# Comparing minibinder edits against a bacterial methyltransferase

The target is bacterial malonyl-[acyl-carrier protein] O-methyltransferase.

Target sequence: MEPQEYGLMFEVETAHWWYLGMEKITRATLNQWYSVNFNSSVLDAGCGTGAAMSTYLADYGHVTGIDVSPLALGFCRKRNLTSLALASVTNIPFPPESFDLVTSFDVLYEQAVRNDLAALDEFFRVLRPGGLTLLRLPAYDWLRGQHDLTIHTARRYTVPQVTQLLKDSGFQPLRVTYANTFLFPLALAKRLLERIFPPDPSSSDLSVNVGMLNGLFKHVLASEAFFVSRIGLPFGLSVIALARKPQTA

Starting binder sequence: MKFELIIQRMSDGKKFRFKQEGDKYYVYEYPADSWPNESGPEKKIELKDEKEFDEYIEKFYKEFQ

The two are predicted to dock like this:
Amino acid sequence: MEPQEYGLMFEVETAHWWYLGMEKITRATLNQWYSVNFNSSVLDAGCGTGAAMSTYLADYGHVTGIDVSPLALGFCRKRNLTSLALASVTNIPFPPESFDLVTSFDVLYEQAVRNDLAALDEFFRVLRPGGLTLLRLPAYDWLRGQHDLTIHTARRYTVPQVTQLLKDSGFQPLRVTYANTFLFPLALAKRLLERIFPPDPSSSDLSVNVGMLNGLFKHVLASEAFFVSRIGLPFGLSVIALARKPQTA
Amino acid sequence: MKFELIIQRMSDGKKFRFKQEGDKYYVYEYPADSWPNESGPEKKIELKDEKEFDEYIEKFYKEFQ
């Protein structure tokens, strides 16, 4: 991520409809299986500027964040986050069985995709028996593959792929589903318009201000929380996955 | 005020724990084969102030690559 994009993310992320909607989905999914107590400990693996840690993840225990970007961790410090590490998710600098929950939001899909199993193995190692991992990943989107997007090499995931990755690492999948479904027609329209009017390659979704529609998009995305947590969704722009480390691991 | 940052040095795998406790600033050095929370540090250094603390951290950021 470009250095100036971390500053923009830090300033606007927690009010953005994507963040607020995904927070609701995340809470609804976690609350079905996760119980917090005084000694609960949470690792946010790939924490970015620390938005999730400084807001809703704090409700699930004492939060530690890891990221490979010194700039991102600098913004975490500005959020008054007090437990950080400069580390790759594939080599986590904590002992086995240190955490009750490991979250990883939009991290495993990057260029180091062949290391996603290594990251999951590390998540398994640092989790206590009975602990949970929660993943959010970009879904496989055949529309992106139709235009020369392969040069960006970003990996996209399907529910069966994520389910298998979790099982291969020793996890018991509890819920693996698509999310961000109800705004799919709008996302499709935006993608088609970008083929006609290509955006600045340095721009990001966070730099796009939807203005008065932010509240509407937040509510539409947040309404998926019931469906994601109860029955799942058959397609969407994201995969949400929750899995447990066995009690006898 | 509290703050803790762990950095693993790429050249030798040693782990460094940068810790702020109020107005006190520390760097703890751990062997590559140990974990900061499971064993005592191999070495402890007290730093003068926040400026030196931040400069130390930035030095190790450059070595993380």

Every structure and binding outcome here is a computed prediction, not a measurement.

## 1. F3Q and F64S

Problem: The binder's strand residue Phe3 rests against target Arg77, Thr82 and Leu84, and its helix residue Phe64 against target Val68 and Leu86. What do F3Q and F64S do?

Solution: They are predicted to weaken binding and are dropped. Gln3 hydrogen-bonds to Arg77 but loses Leu84, while Ser64 only grazes Leu86. Lost nonpolar contact at either position may be responsible.

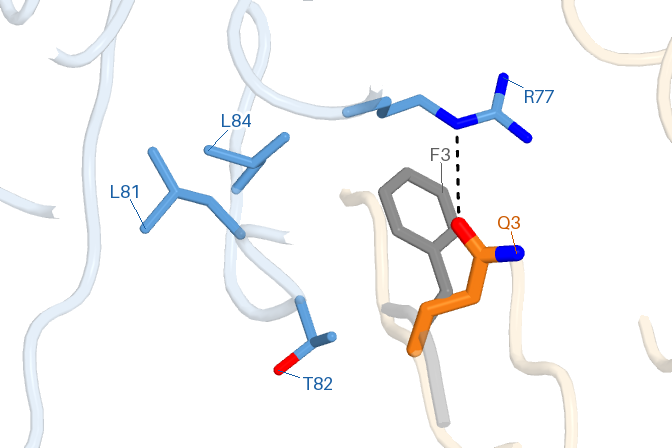
F3Q near target Arg77, Thr82 and Leu84, with the old side chain gray, the new one orange and target residues blue. Only one of the repeated predictions is pictured each time, with dashes for its possible hydrogen bonds; the text follows the consensus of the predictions, so the two can differ.

## 2. W35Y

Problem: Binder loop residue Trp35 lies against target Pro93, Phe94, Pro95 and Arg125. How does W35Y fare?

Solution: Predicted affinity increases, and this becomes the working design. Tyr35 still covers Pro93 through Pro95 and hydrogen-bonds to Arg125. A ring tipped with a hydroxyl seems to suit this nonpolar patch with its charged edge.

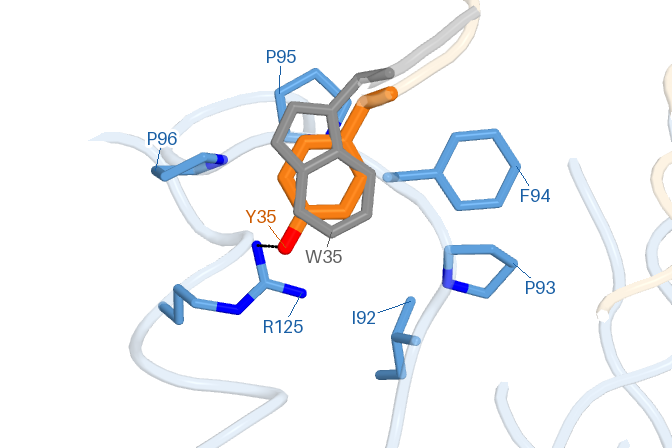
W35Y beside target Pro93, Phe94, Pro95 and Arg125.

## 3. E4W

Problem: Binder Glu4 pairs with the target's strand through backbone hydrogen bonds to Thr82 and Leu84. What follows from E4W?

Solution: The edit is predicted to destabilize the complex greatly, so Glu4 stays. Trp4 keeps the pairing, hydrogen-bonds to target Ser83 and touches target Phe94. These added contacts do not explain the loss.

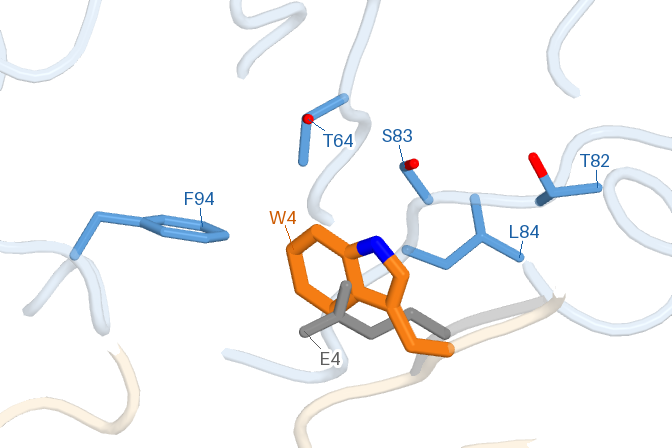
E4W with target Thr82, Ser83, Leu84 and Phe94.

## 4. I7Y and Y61L

Problem: Ile7 on the binder's strand meets target Leu86, and Tyr61 on its helix meets target Pro70 and Leu86. What happens with I7Y and Y61L?

Solution: This design is a poorer predicted binder and is set aside. Tyr7 still touches Leu86, but Leu61 and binder Phe64 both lose it. Reduced coverage of that leucine may be the cost, though neither edit is tested alone.

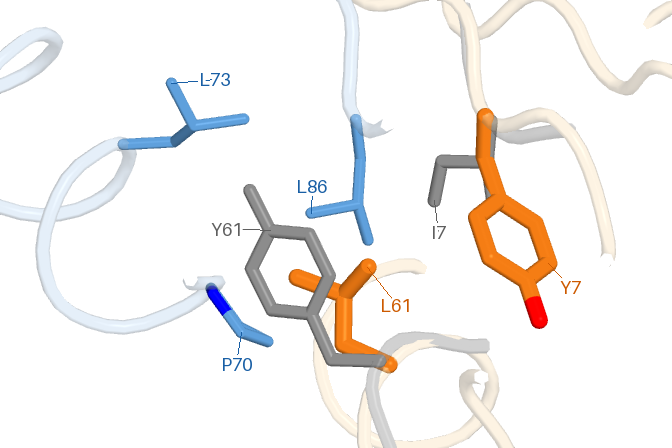
Y61L and I7Y near target Pro70, Leu73 and Leu86.

## 5. F3D and Y35S

Problem: Binder Phe3 contacts target Arg77, Thr82 and Leu84, while binder Tyr35 covers the target's Pro93 loop and bonds to Arg125. How do F3D and Y35S compare?

Solution: Predicted affinity decreases sharply, and both edits are discarded. The binder cannot be placed reliably, so its new contacts are unknown. Removing both rings plausibly strips away too much hydrophobic surface.

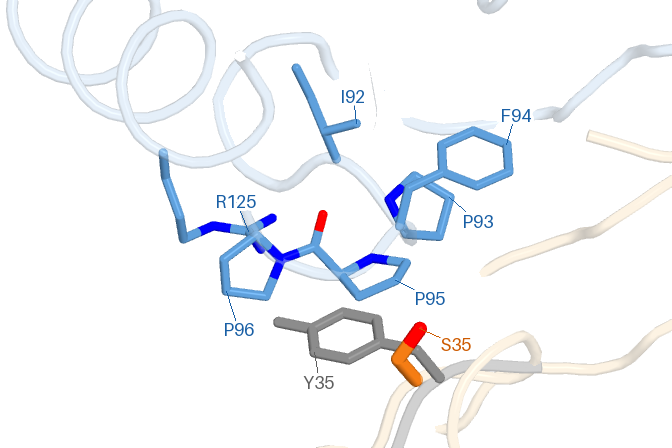
Y35S with target Pro93, Phe94, Pro95 and Arg125.

## 6. N37G and Y61F

Problem: Binder loop residue Asn37 brushes target Phe94 and Pro95, and binder Tyr61 sits against target Pro70 and Leu86. What is the effect of N37G with Y61F?

Solution: The pair is predicted to stabilize the complex and joins the working design. Gly37 makes no lasting target contact, and Phe61 keeps both partners. Shedding a hydroxyl may suit that nonpolar surface, or glycine may relax the loop, but the effects cannot be separated.

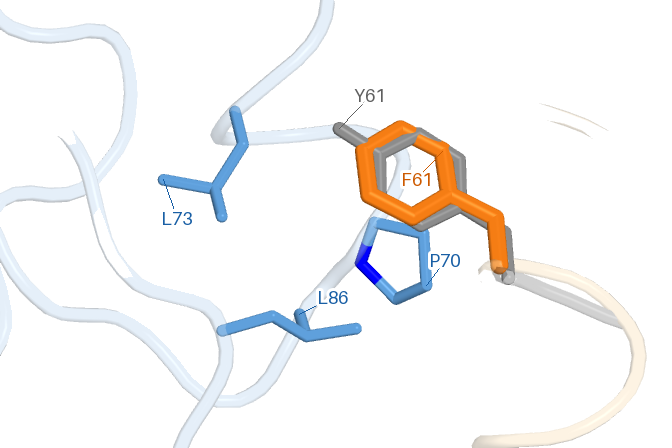
Y61F beside target Pro70, Leu73 and Leu86.

## 7. Y35W and E38G

Problem: Binder Tyr35 now spans target Pro93 through Pro96 and bonds to Arg125, while its loop neighbor Glu38 touches target Pro95. What do Y35W and E38G bring?

Solution: Together they are predicted to be deleterious, and neither is kept. Trp35 hydrogen-bonds to the backbone of target Phe94 instead of Arg125, and Gly38 loses Pro95. This fits the earlier preference for tyrosine, although glycine may contribute.

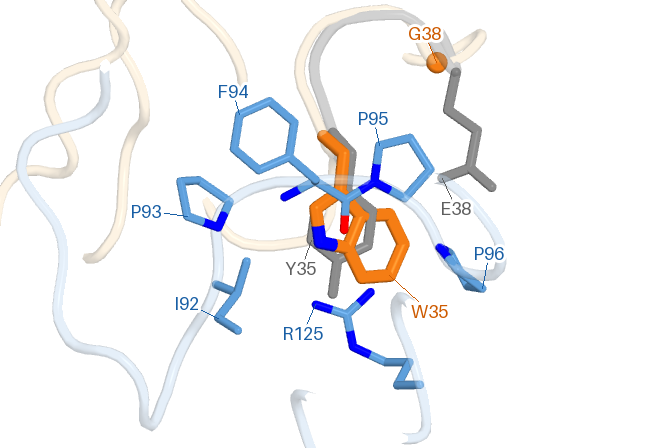
Y35W and E38G near target Phe94, Pro95 and Arg125.

## 8. E38D and P41A

Problem: In the binder's loop, Glu38 leans on target Pro95, while Pro41 has no consistent target partner. How do E38D and P41A fare?

Solution: They are predicted to be neutral, leaving the working design unchanged. Neither new residue holds a target contact, suggesting that Glu38's contact matters little.

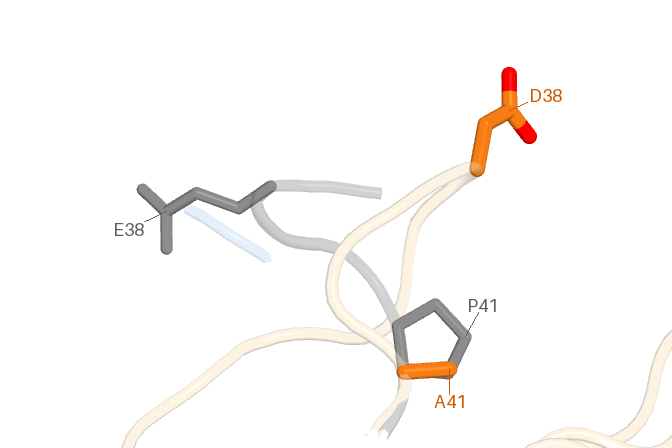
E38D and P41A, with the old binder overlaid on the new pose.

## 9. E38K

Problem: E38K reverses the charge of binder Glu38, which touches target Pro95. What is the result?

Solution: Predicted affinity is essentially unchanged, and Glu38 remains. Lys38 also reaches Pro95, probably because either long side chain can lay its carbons against the uncharged ring.

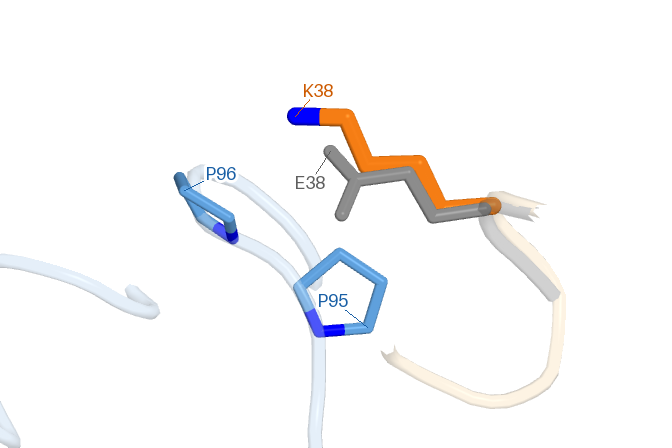
E38K beside target Pro95 and Pro96.

## 10. K2E and Y35E

Problem: Binder strand residue Lys2 grazes target Thr82, and binder Tyr35 engages the target's Pro93 loop and Arg125. What happens with K2E and Y35E?

Solution: These edits are predicted to weaken binding greatly and are dropped. Glu2 still skims Thr82. Glu35 loses target Pro96 and, despite its complementary charge, Arg125, while binder Gln8 loses a hydrogen bond to target Asn91. The missing ring is a likely cause, though K2E may share responsibility.

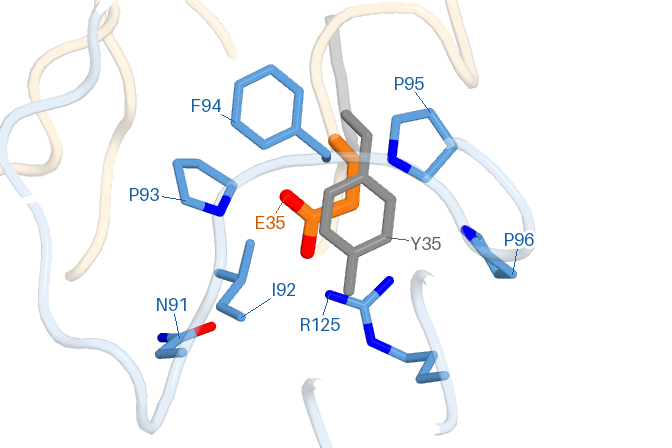
Y35E with target Asn91 through Pro96 and Arg125.

## 11. Y35W and F64Y

Problem: Binder Tyr35 lies on the target's Pro93 loop and Arg125, and binder Phe64 now only brushes target Leu86. How does Y35W with F64Y compare?

Solution: The design is a comparable predicted binder and is not adopted. Trp35 again bonds to the backbone of target Phe94, and Tyr64 settles against target Pro70 and Leu86. That added contact may offset a cost from tryptophan.

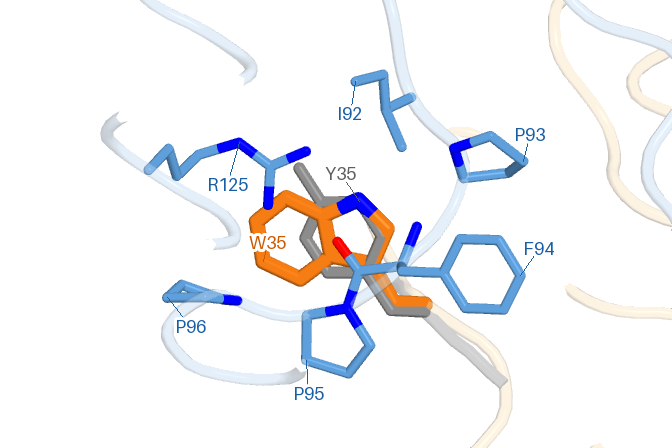
Y35W near target Pro93 through Pro96 and Arg125.

## 12. I6V and Y35P

Problem: Binder strand residue Ile6 touches target Ala85, Pro93 and Phe94, and binder Tyr35 covers target Pro93 through Pro96 and Arg125. What do I6V and Y35P do?

Solution: They are predicted to destabilize the complex, so the working design stands. Val6 loses Phe94, Pro35 loses Pro96 and Arg125, and binder Gln8 no longer bonds to target Asn91. Proline may be too short and rigid to replace tyrosine.

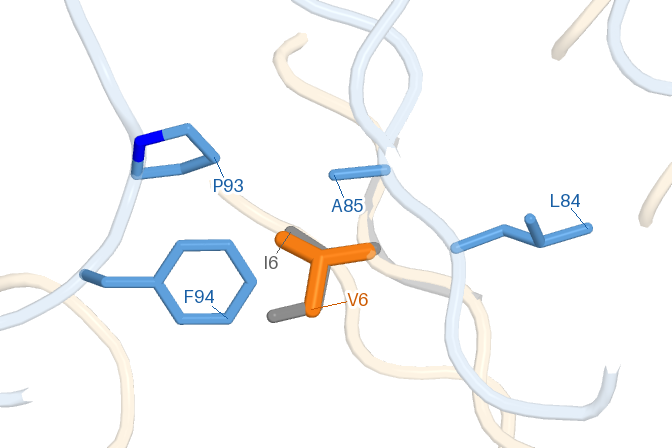
I6V with target Leu84, Ala85, Pro93 and Phe94.

## 13. I6V

Problem: Binder Ile6 makes backbone hydrogen bonds with target Leu84 and Leu86, besides touching Ala85, Pro93 and Phe94. What does I6V do alone?

Solution: It is predicted to be neutral and is not retained here. Val6 keeps the backbone bonds and Pro93 but loses Ala85 and Phe94, while binder Gln8 gains Pro93. This points to Y35P as the previous design's main liability.

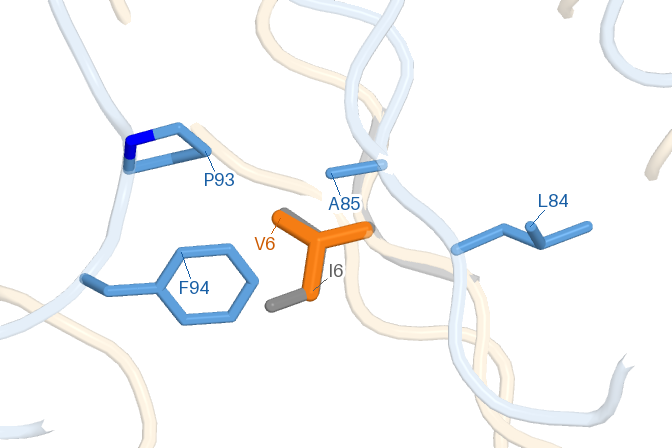
I6V beside target Ala85, Pro93 and Phe94.

## 14. F3W and Y35Q

Problem: Binder Phe3 meets target Arg77, Thr82 and Leu84, and binder Tyr35 meets the target's Pro93 loop and Arg125. What follows from F3W and Y35Q?

Solution: The result is a much poorer predicted binder and is discarded. Trp3 hydrogen-bonds to the backbone of target Leu81 but loses Leu84, and Gln35 misses target Pro96 and Arg125. One ring may be too bulky and the other hard to replace, but their shares are unresolved.

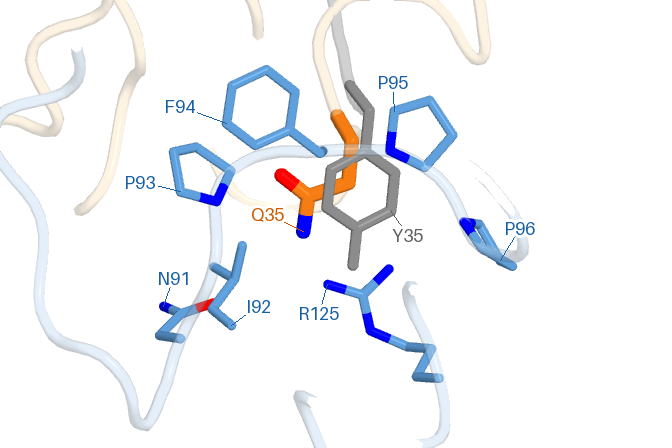
Y35Q near target Pro93 through Pro96 and Arg125.

## 15. E4Y

Problem: Binder Glu4 holds target Thr82 and Leu84 through its backbone. How does E4Y fare?

Solution: Predicted affinity decreases, so Glu4 stays. Tyr4 preserves the same bonds, leaving the result unexplained by contacts. Together with E4W, it suggests that large aromatic side chains fit this position poorly.

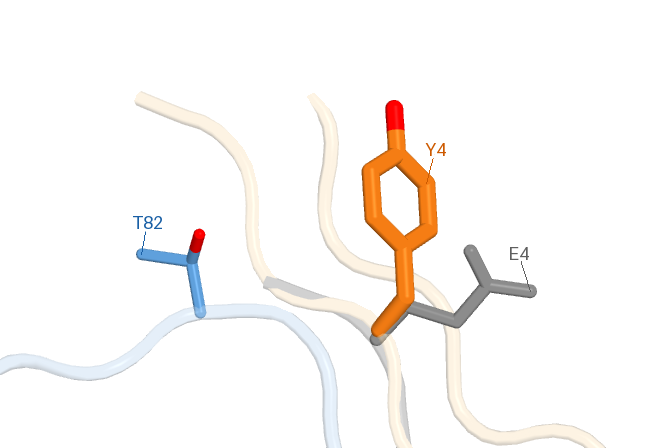
E4Y next to target Thr82.

## 16. Q8F

Problem: Binder strand residue Gln8 hydrogen-bonds to the backbones of target Leu86 and Asn91. What is the effect of Q8F?

Solution: Predicted affinity holds about level, and the edit is left out. Phe8 keeps the Leu86 bond and trades the other for packing against target Ala87 and Asn91. Binder Ile6 and Lys15 lose target Ala85 and Pro93, respectively, so gains and losses may cancel.

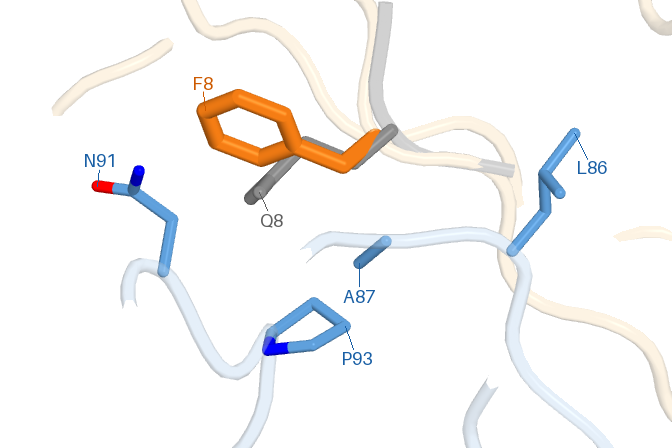
Q8F with target Leu86, Ala87, Asn91 and Pro93.

## 17. I6V and F60Y

Problem: Binder Ile6 contacts target Ala85, Pro93 and Phe94, whereas Phe60 on the binder's helix has no persistent target contact. What happens with I6V and F60Y?

Solution: The pair is predicted to strengthen binding and enters the working design. Val6 loses Ala85, binder Gln8 gains Pro93, and Tyr60 finds no lasting target partner. Since I6V alone is predicted to be neutral, F60Y or the combination probably matters, for reasons the contacts do not reveal.

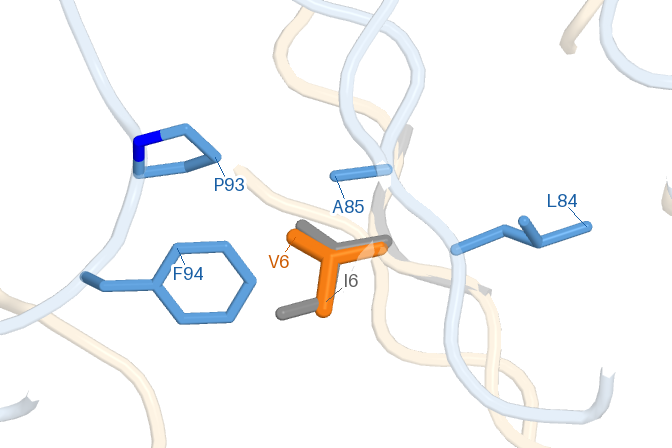
I6V near target Leu84, Ala85, Pro93 and Phe94.

## What does this target want from a binder?

The best design is design 17, which carries I6V, W35Y, N37G, F60Y and Y61F. It is a far better predicted binder than the start, with a confidently modelled interface.

Final sequence: MKFELVIQRMSDGKKFRFKQEGDKYYVYEYPADSYPGESGPEKKIELKDEKEFDEYIEKYFKEFQ

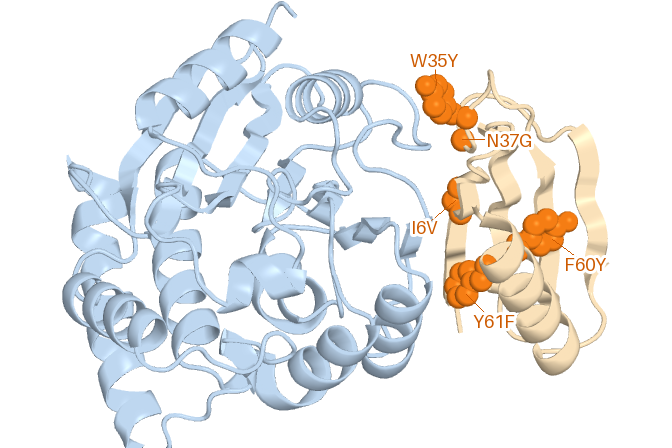
The final complex, with the target pale blue, the binder pale orange and side chains that differ from the start as orange spheres.

The predictions favor a binder strand whose positions 4, 6 and 8 pair with the target backbone from Thr82 to Leu86. Position 6 accepts isoleucine or valine and position 8 glutamine or phenylalanine, but position 4 prefers glutamate to tryptophan or tyrosine.

Around that strand, they favor aromatic binder residues on nonpolar target patches: Phe3 on Leu84, Phe61 and Phe64 around Leu86, and Tyr35 across Pro93 through Pro96. Tyr35 also reaches target Arg125, although their hydrogen bond is absent from the final model. Binder Asp54 forms a salt bridge with target Arg77 but is never varied. Binder position 38 tolerates either charge, and Gly37 and Tyr60 are supported only as parts of paired edits.

The predictions argue against replacing Phe3, removing the aromatic ring at position 35 or uncovering target Leu86, though that evidence also comes from paired edits.